Fitting a minibinder to the reductase RutE

This site on RutE, a reductase from Pseudomonadota, mixes greasy side chains with polar groups that are normally bathed in water. A binder has to cover the former closely while replacing the hydrogen bonds it takes from the latter.

Target sequence: MGPTSANCSPARIVFVRSAEGKEKLRPTLSSGNLQKTMQAPVTAIVAWDSAFYDRLPTLFPHGDARSWFTSSPQLAEETAFRNSSLQAAYLIFACRALGLDTGPMSGFDREKVDTAFFADNGWKSNLLVNIGYGDPGKLYGRLPRLSFDEACLLA

Starting minibinder, 92 residues: GKKEAKKILKELYKKVKKIKSEKDLLDFAKLFNKLKPLLPGKEYFPKVLKIVKIFAKKRKGIVNLKDMDPELQREVFKTADNLIINGGIYDA

Here is the predicted structure of the unmutated complex.
Amino acid sequence: MGPTSANCSPARIVFVRSAEGKEKLRPTLSSGNLQKTMQAPVTAIVAWDSAFYDRLPTLFPHGDARSWFTSSPQLAEETAFRNSSLQAAYLIFACRALGLDTGPMSGFDREKVDTAFFADNGWKSNLLVNIGYGDPGKLYGRLPRLSFDEACLLA
Amino acid sequence: GKKEAKKILKELYKKVKKIKSEKDLLDFAKLFNKLKPLLPGKEYFPKVLKIVKIFAKKRKGIVNLKDMDPELQREVFKTADNLIINGGIYDA
């Protein structure tokens, strides 16, 4: 698990690898992501637990950190989204270290994914990551990037 | 401490170089997933990555993700999770 604010650990991951799981994904996908997702051997749903703060008495036993999030739904959602996005990046890095191609995607219907996979556990989807297959010509680094000077300042 | 970490890394390195089959991949992934969490601190990460690169090369010569036995797939994704740097605490 990558670093999180107050060790809150909101990220959750579902590795969809069965034909049944892929068929549950099919109606959630935008048209541009349909074929590659159905062809990928595994698709990870990177999600966050909407009640992640309930684990904080164990995970961060200092002060009453749970109350920071129960008192501010906005802070809870921002924290969970930010930290699960970081987790997705670490998953991508780890997969690449294992020699697996990755394809992160945001072109899907989050409400449909949440209904199909998370009705019973209260998780919320963040993004999908296709693993194992990618179009070699469509990996990171093949599209234009902003230069360092366009994207960065040294302060 | 450092003596235990060196022993762990030596064992993992020795075993990863001997991988020749899908069974060997599974056995190694299980061992890695058991021993890597025992390594103290992030200073061992470069040596862990060296071991993982060898595993990845061996795996590519043996089996693709779509053809892996489901038990091996599970252990490979546990390996990915164990590679993620254990997070520190940062300000909320």

All structures and binding outcomes here are computed predictions, not experimental measurements. Each step makes one or two swaps in the current lead, the best binder so far, which is initially the starting design.

1. What happens with R59V in helix 3 and N86Y in a loop? The variant scores far below the current lead. Binder Arg59 hydrogen-bonds to the backbone of target Gly99, while Asn86 has no steady partner. Valine's side chain cannot make that bond, a plausible cause, but the variant cannot be placed reliably and either swap could be responsible.

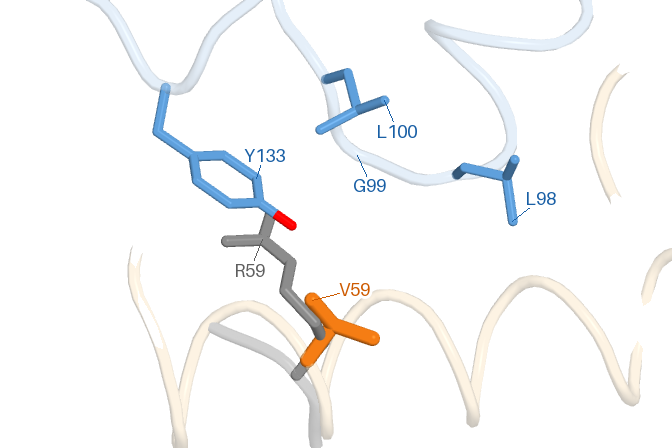
R59V, with the old side chain gray, the new one orange, and target Leu98, Gly99, Leu100 and Tyr133 blue. Throughout, dashed lines are the polar contacts of just the one model drawn; the discussion ignores those that don't recur across predictions.

2. How do V52D and R59Q, both in helix 3, fare? Predicted affinity falls sharply, and no dependable complex emerges. Binder Val52 rests against target Ala97 and Leu98, where burying aspartate's charge would probably be costly. Glutamine may also fall short of the backbone that arginine reaches.

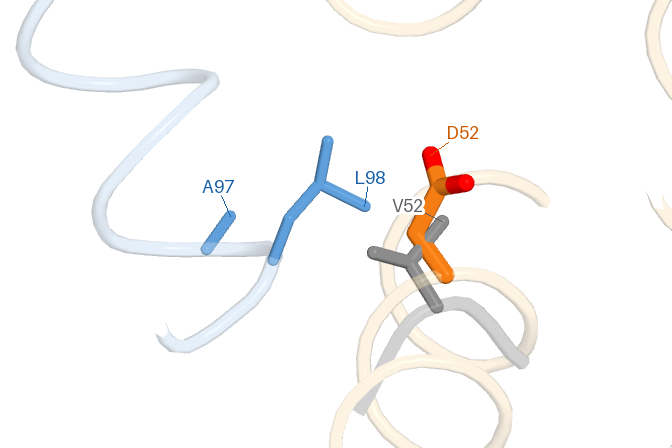
V52D beside target Ala97 and Leu98.

3. What about Q73A in helix 4 with the loop swap I85F? The pair is far inferior by the score. Alanine cannot keep binder Gln73's hydrogen bond to target Arg17, and phenylalanine adds bulk where Ile85 has no lasting contact. The new arrangement is uncertain, and the two effects cannot be separated.

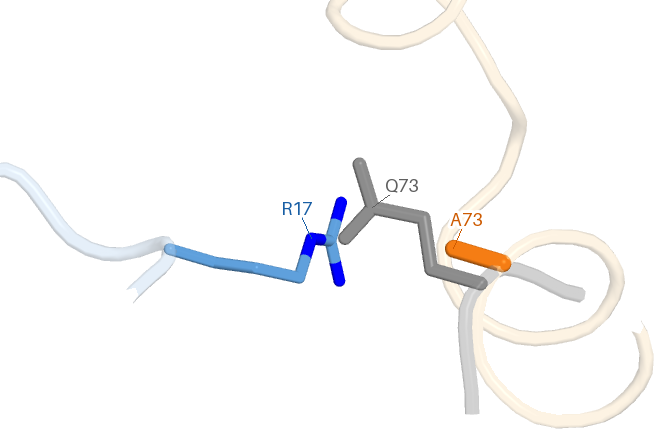
Q73A beside target Arg17.

4. What does A56G do in helix 3? Predicted affinity rises, and this variant becomes the current lead. Binder Ala56 presses on target Leu98, whereas glycine only grazes Ala97, Leu98 and Gly99. Binder Lys53 now meets target Ala97, while binder Thr79 leaves Leu98. Removing the methyl group may let helix 3 settle more comfortably against the target.

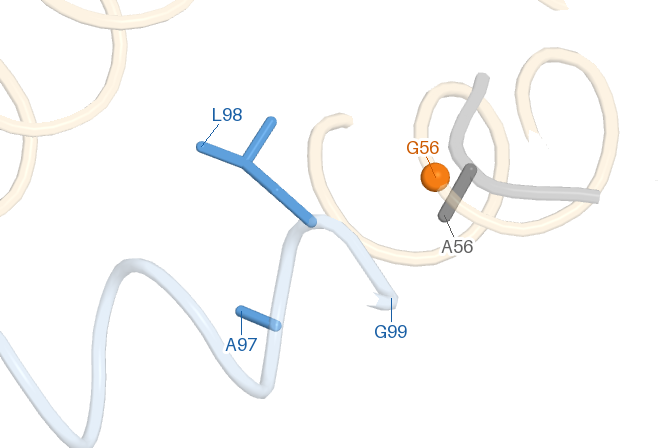
A56G beside target Ala97, Leu98 and Gly99.

5. How does helix 4 respond to F77N? The design scores far below the current lead and has no trustworthy placement. Binder Phe77 covers target Phe15, Val42 and Ile131, a hydrophobic patch on the strands. Small, polar asparagine is probably a poor cover for that surface.

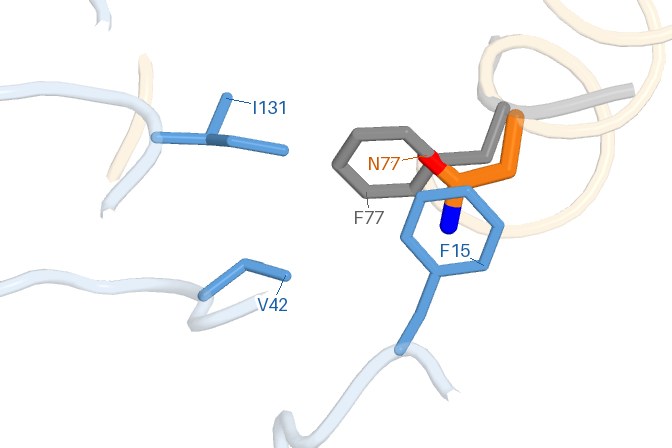
F77N, laid onto the earlier pose, with target Phe15, Val42 and Ile131.

6. What follows from F55W in helix 3? Predicted affinity falls. Tryptophan lies against target Leu98 just as phenylalanine does, while binder Thr79 and Tyr90 gain contacts with target Leu98 and Ser5, respectively. These contacts do not explain the decline.

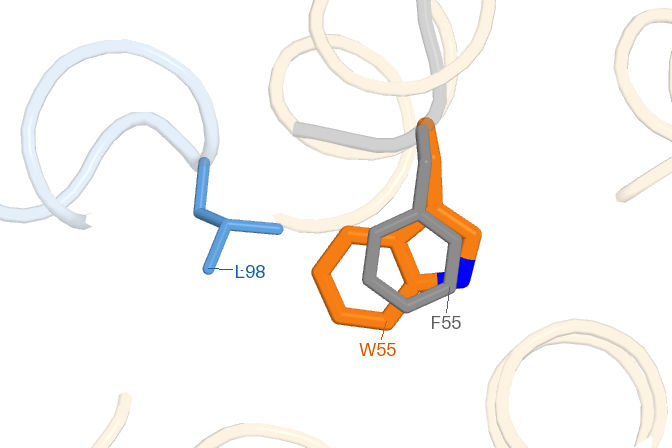
F55W beside target Leu98.

7. Where does the loop swap N64I rank? By the score it is far inferior, and its bound position is unclear. In the current lead, Asn64 leans on target Tyr133. Isoleucine branches next to the backbone and may resist a loop shape that asparagine adopts easily.

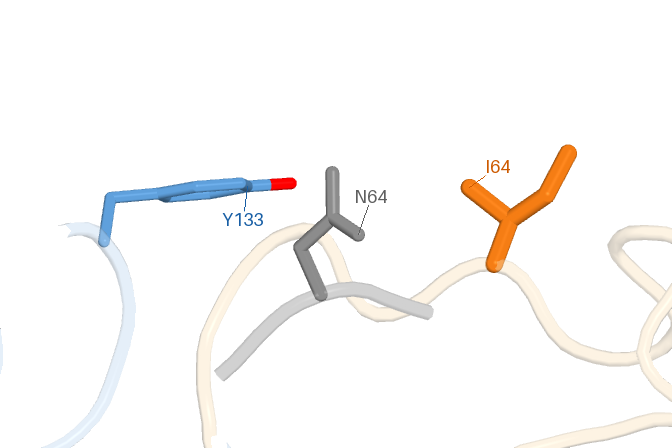
N64I, laid onto the earlier pose, with target Tyr133.

8. What if helix 3 takes both K53F and R59F? Predicted affinity falls steeply. Binder Lys53 touches target Ala97, and Arg59 here hydrogen-bonds to the backbone of target Leu98 and Gly99. A phenyl ring cannot donate those bonds and may fit awkwardly in place of either flexible chain, though there is no reliable structure to check.

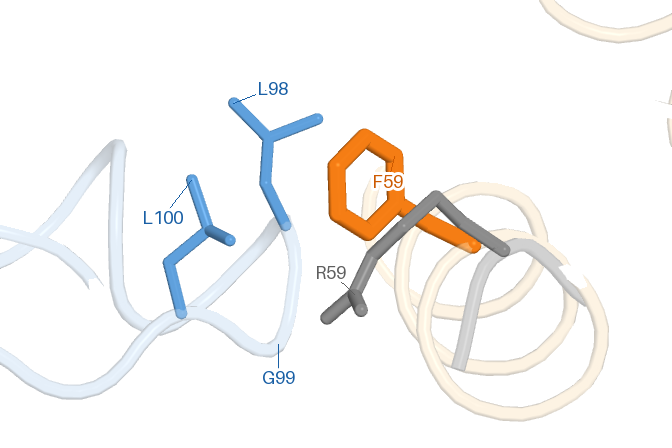
R59F, laid onto the earlier pose, with target Leu98, Gly99 and Leu100.

9. How do R59M in helix 3 and F77Y in helix 4 perform together? They score far below the current lead, with no convincing binding geometry. Methionine lacks the polar tip that arginine offers the target backbone, and tyrosine brings a hydroxyl toward target Phe15, Val42 and Ile131. Either could account for the loss.

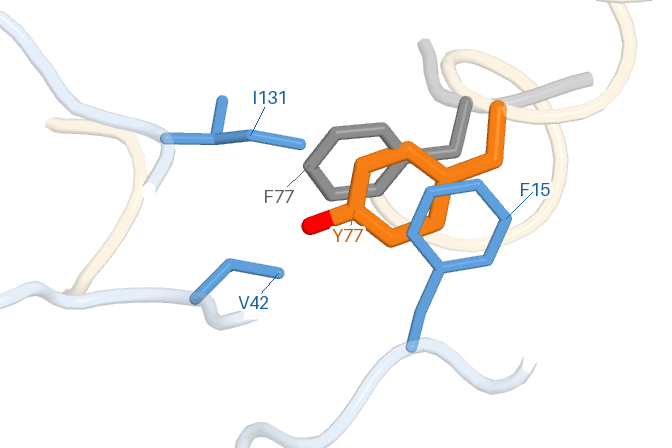
F77Y beside target Phe15, Val42 and Ile131.

10. What comes of I89Y and Y90K in the binder's terminal loop? The result is superior by the score, and both swaps are carried forward. Binder Tyr89 rests on target Asn83, where Ile89 had no consistent partner. Binder position 90 gives up target Leu86 and, as lysine, merely brushes target Asn7. The aromatic ring may be better placed one position earlier, but the credit belongs to the pair.

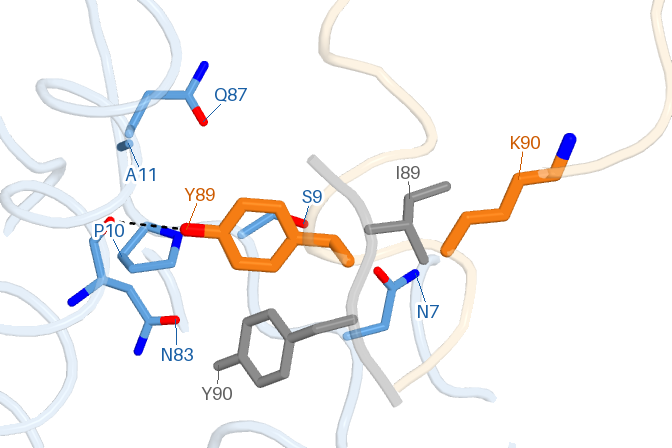
I89Y and Y90K, with the old binder laid onto the new pose, near target Asn7, Ser9, Asn83 and Gln87.

11. What is the effect of A80P in helix 4 with Y89F in the loop? Predicted affinity falls a long way, and the complex becomes uncertain. Binder Ala80 lightly touches target Ala94 and Leu98, and proline may distort its helix. The other swap strips the hydroxyl from the ring facing target Asn83, which could also matter.

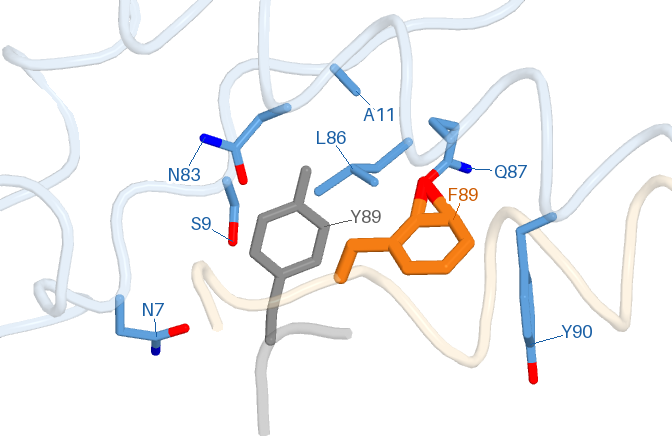
Y89F near target Asn7, Asn83, Leu86, Gln87 and Tyr90.

12. How does F55M in helix 3 compare? It scores far below the current lead and cannot be positioned with confidence. Methionine is hydrophobic, but its flexible chain may cover target Leu98 less well than a flat ring. Since tryptophan also loses ground, both size and shape seem to count.

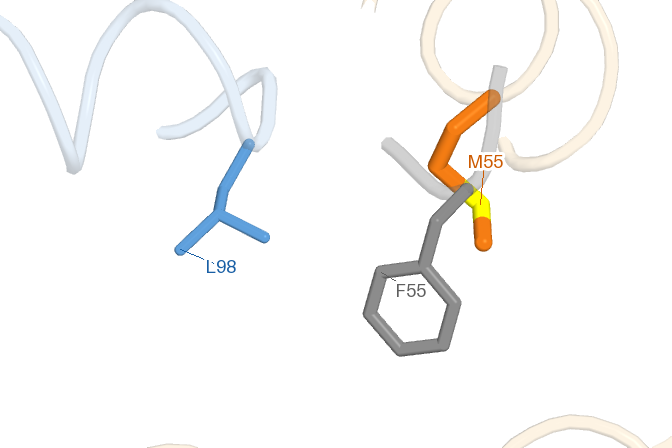
F55M, laid onto the earlier pose, with target Leu98.

13. What do F77L in helix 4 and I84Y in the following loop bring? Predicted affinity rises, and the pair joins the current lead. Binder Leu77 keeps target Phe15 and Val42 but loses Ile131. Where Ile84 meets only target Tyr90, Tyr84 also reaches Phe93 and Ala94, and binder Thr79 regains target Leu98. Broader coverage of the target helix may outweigh the lost strand contact, although neither swap is tested alone.

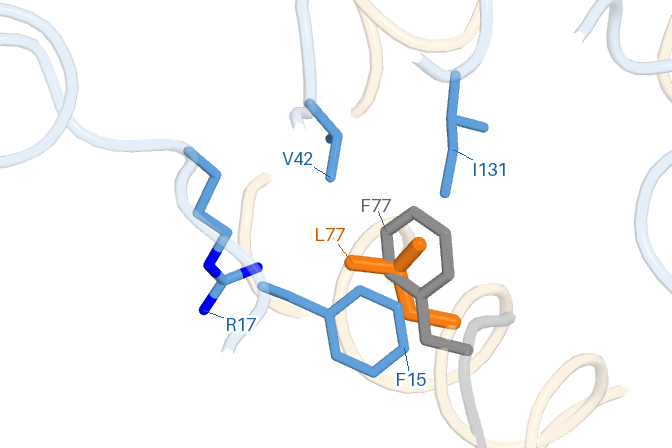
F77L beside target Phe15, Arg17, Val42 and Ile131.

14. What happens with N64M in the loop? The variant scores about level with the current lead, which stays. Neither residue holds a steady target contact in this background, though binder Leu65 picks up target Gly132. Unbranched methionine may suit the loop better than isoleucine, but the two are tried in different leads.

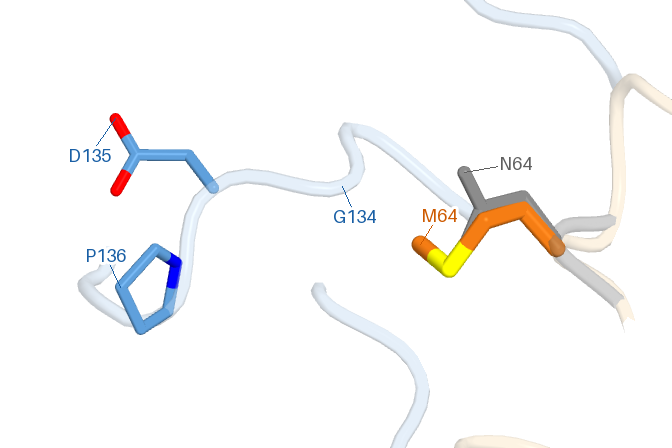
N64M near target Gly134, Asp135 and Pro136.

15. Where do R59N in helix 3 and Y84I in the loop leave the design? It is far inferior by the score. The binder shifts, and position 59 trades its hydrogen bond to target Gly99 for bonds to the Leu98 backbone and Tyr133. Binder Ile84 touches target Tyr90 and Leu91 but abandons Phe93 and Ala94, and binder Lys53 loses target Ala97. The new bonds apparently do not compensate.

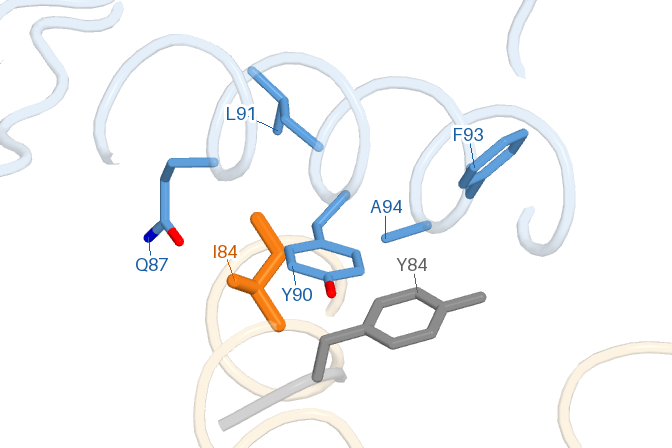
Y84I beside target Gln87, Tyr90, Leu91, Phe93 and Ala94.

16. How does helix 3 fare with K50I and R59I? Predicted affinity falls heavily. Binder position 50 has no stable contact either way, while Ile59 loses the bond to target Gly99 and only skims Leu98. Binder Gln73 gains packing against target Arg17, and binder Leu65 loses target Leu100. The missing hydrogen bond is the likelier cause, though it is not isolated.

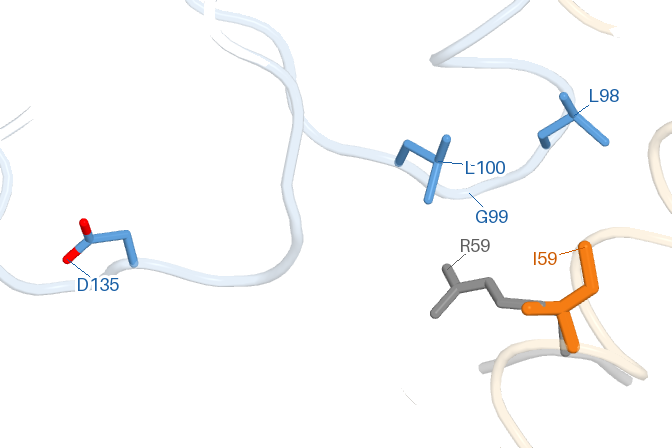
R59I beside target Leu98, Gly99, Leu100 and Asp135.

17. What does the loop swap L65I change? The variant scores below the current lead. Binder Leu65 nestles among target Pro41, Val42, Leu100 and Ile131, whereas isoleucine keeps only Pro41 and Leu100. Moving the branch toward the backbone probably limits its reach to the strands.

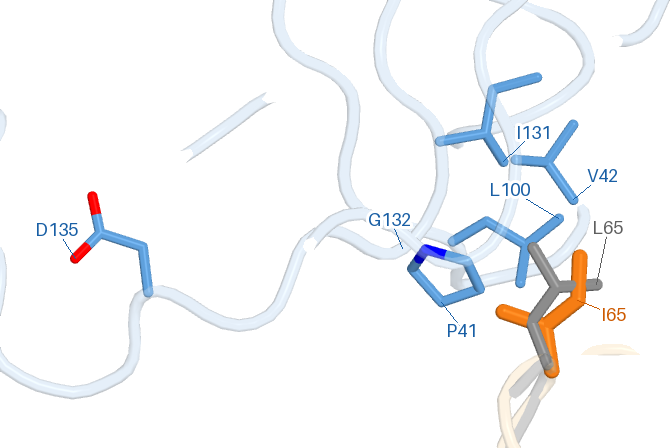
L65I beside target Pro41, Val42, Leu100 and Ile131.

The best design overall comes from step 13. It carries A56G, F77L, I84Y, I89Y and Y90K, scores far above the start, and has a confidently predicted interface.

Final sequence: GKKEAKKILKELYKKVKKIKSEKDLLDFAKLFNKLKPLLPGKEYFPKVLKIVKIFGKKRKGIVNLKDMDPELQREVLKTADNLYINGGYKDA

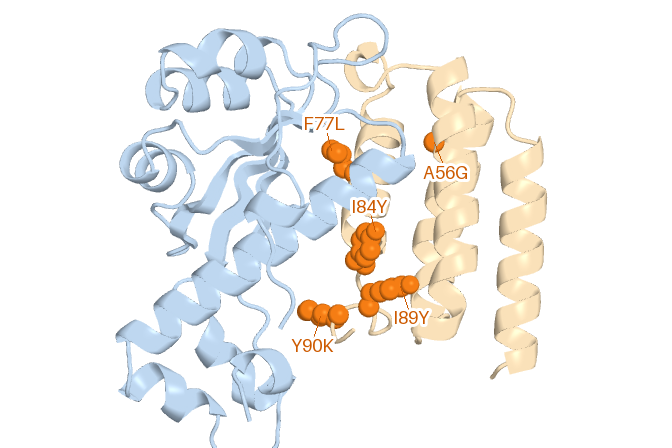
The final complex, with the target pale blue, the binder pale orange and side chains that differ from the start as orange spheres.

The predictions favor closely fitted hydrophobic cover with polar anchors. On the binder, that means nonpolar Val52 and the ring of Phe55 against target Leu98, tiny Gly56 beside them, and Leu65 reaching target Val42 and Ile131. Leucine or phenylalanine at binder position 77 covers target Phe15 and Val42, and the favored pairing of Leu77 with Tyr84 lays a ring across target Tyr90, Phe93 and Ala94. Binder Tyr89 and Lys90 help as a pair, though neither holds a steady contact in the final model.

The anchors are binder Arg59, bonding to the target's Gly99 backbone, and binder Gln73, bonding to target Arg17. Every variant replacing either scores far lower, although each also carries a second swap. The predictions disfavor asparagine at binder position 77, isoleucine at 64 or 65, and methionine or tryptophan at 55. On the weaker evidence of paired swaps, they also argue against aspartate at 52 and proline within helix 4.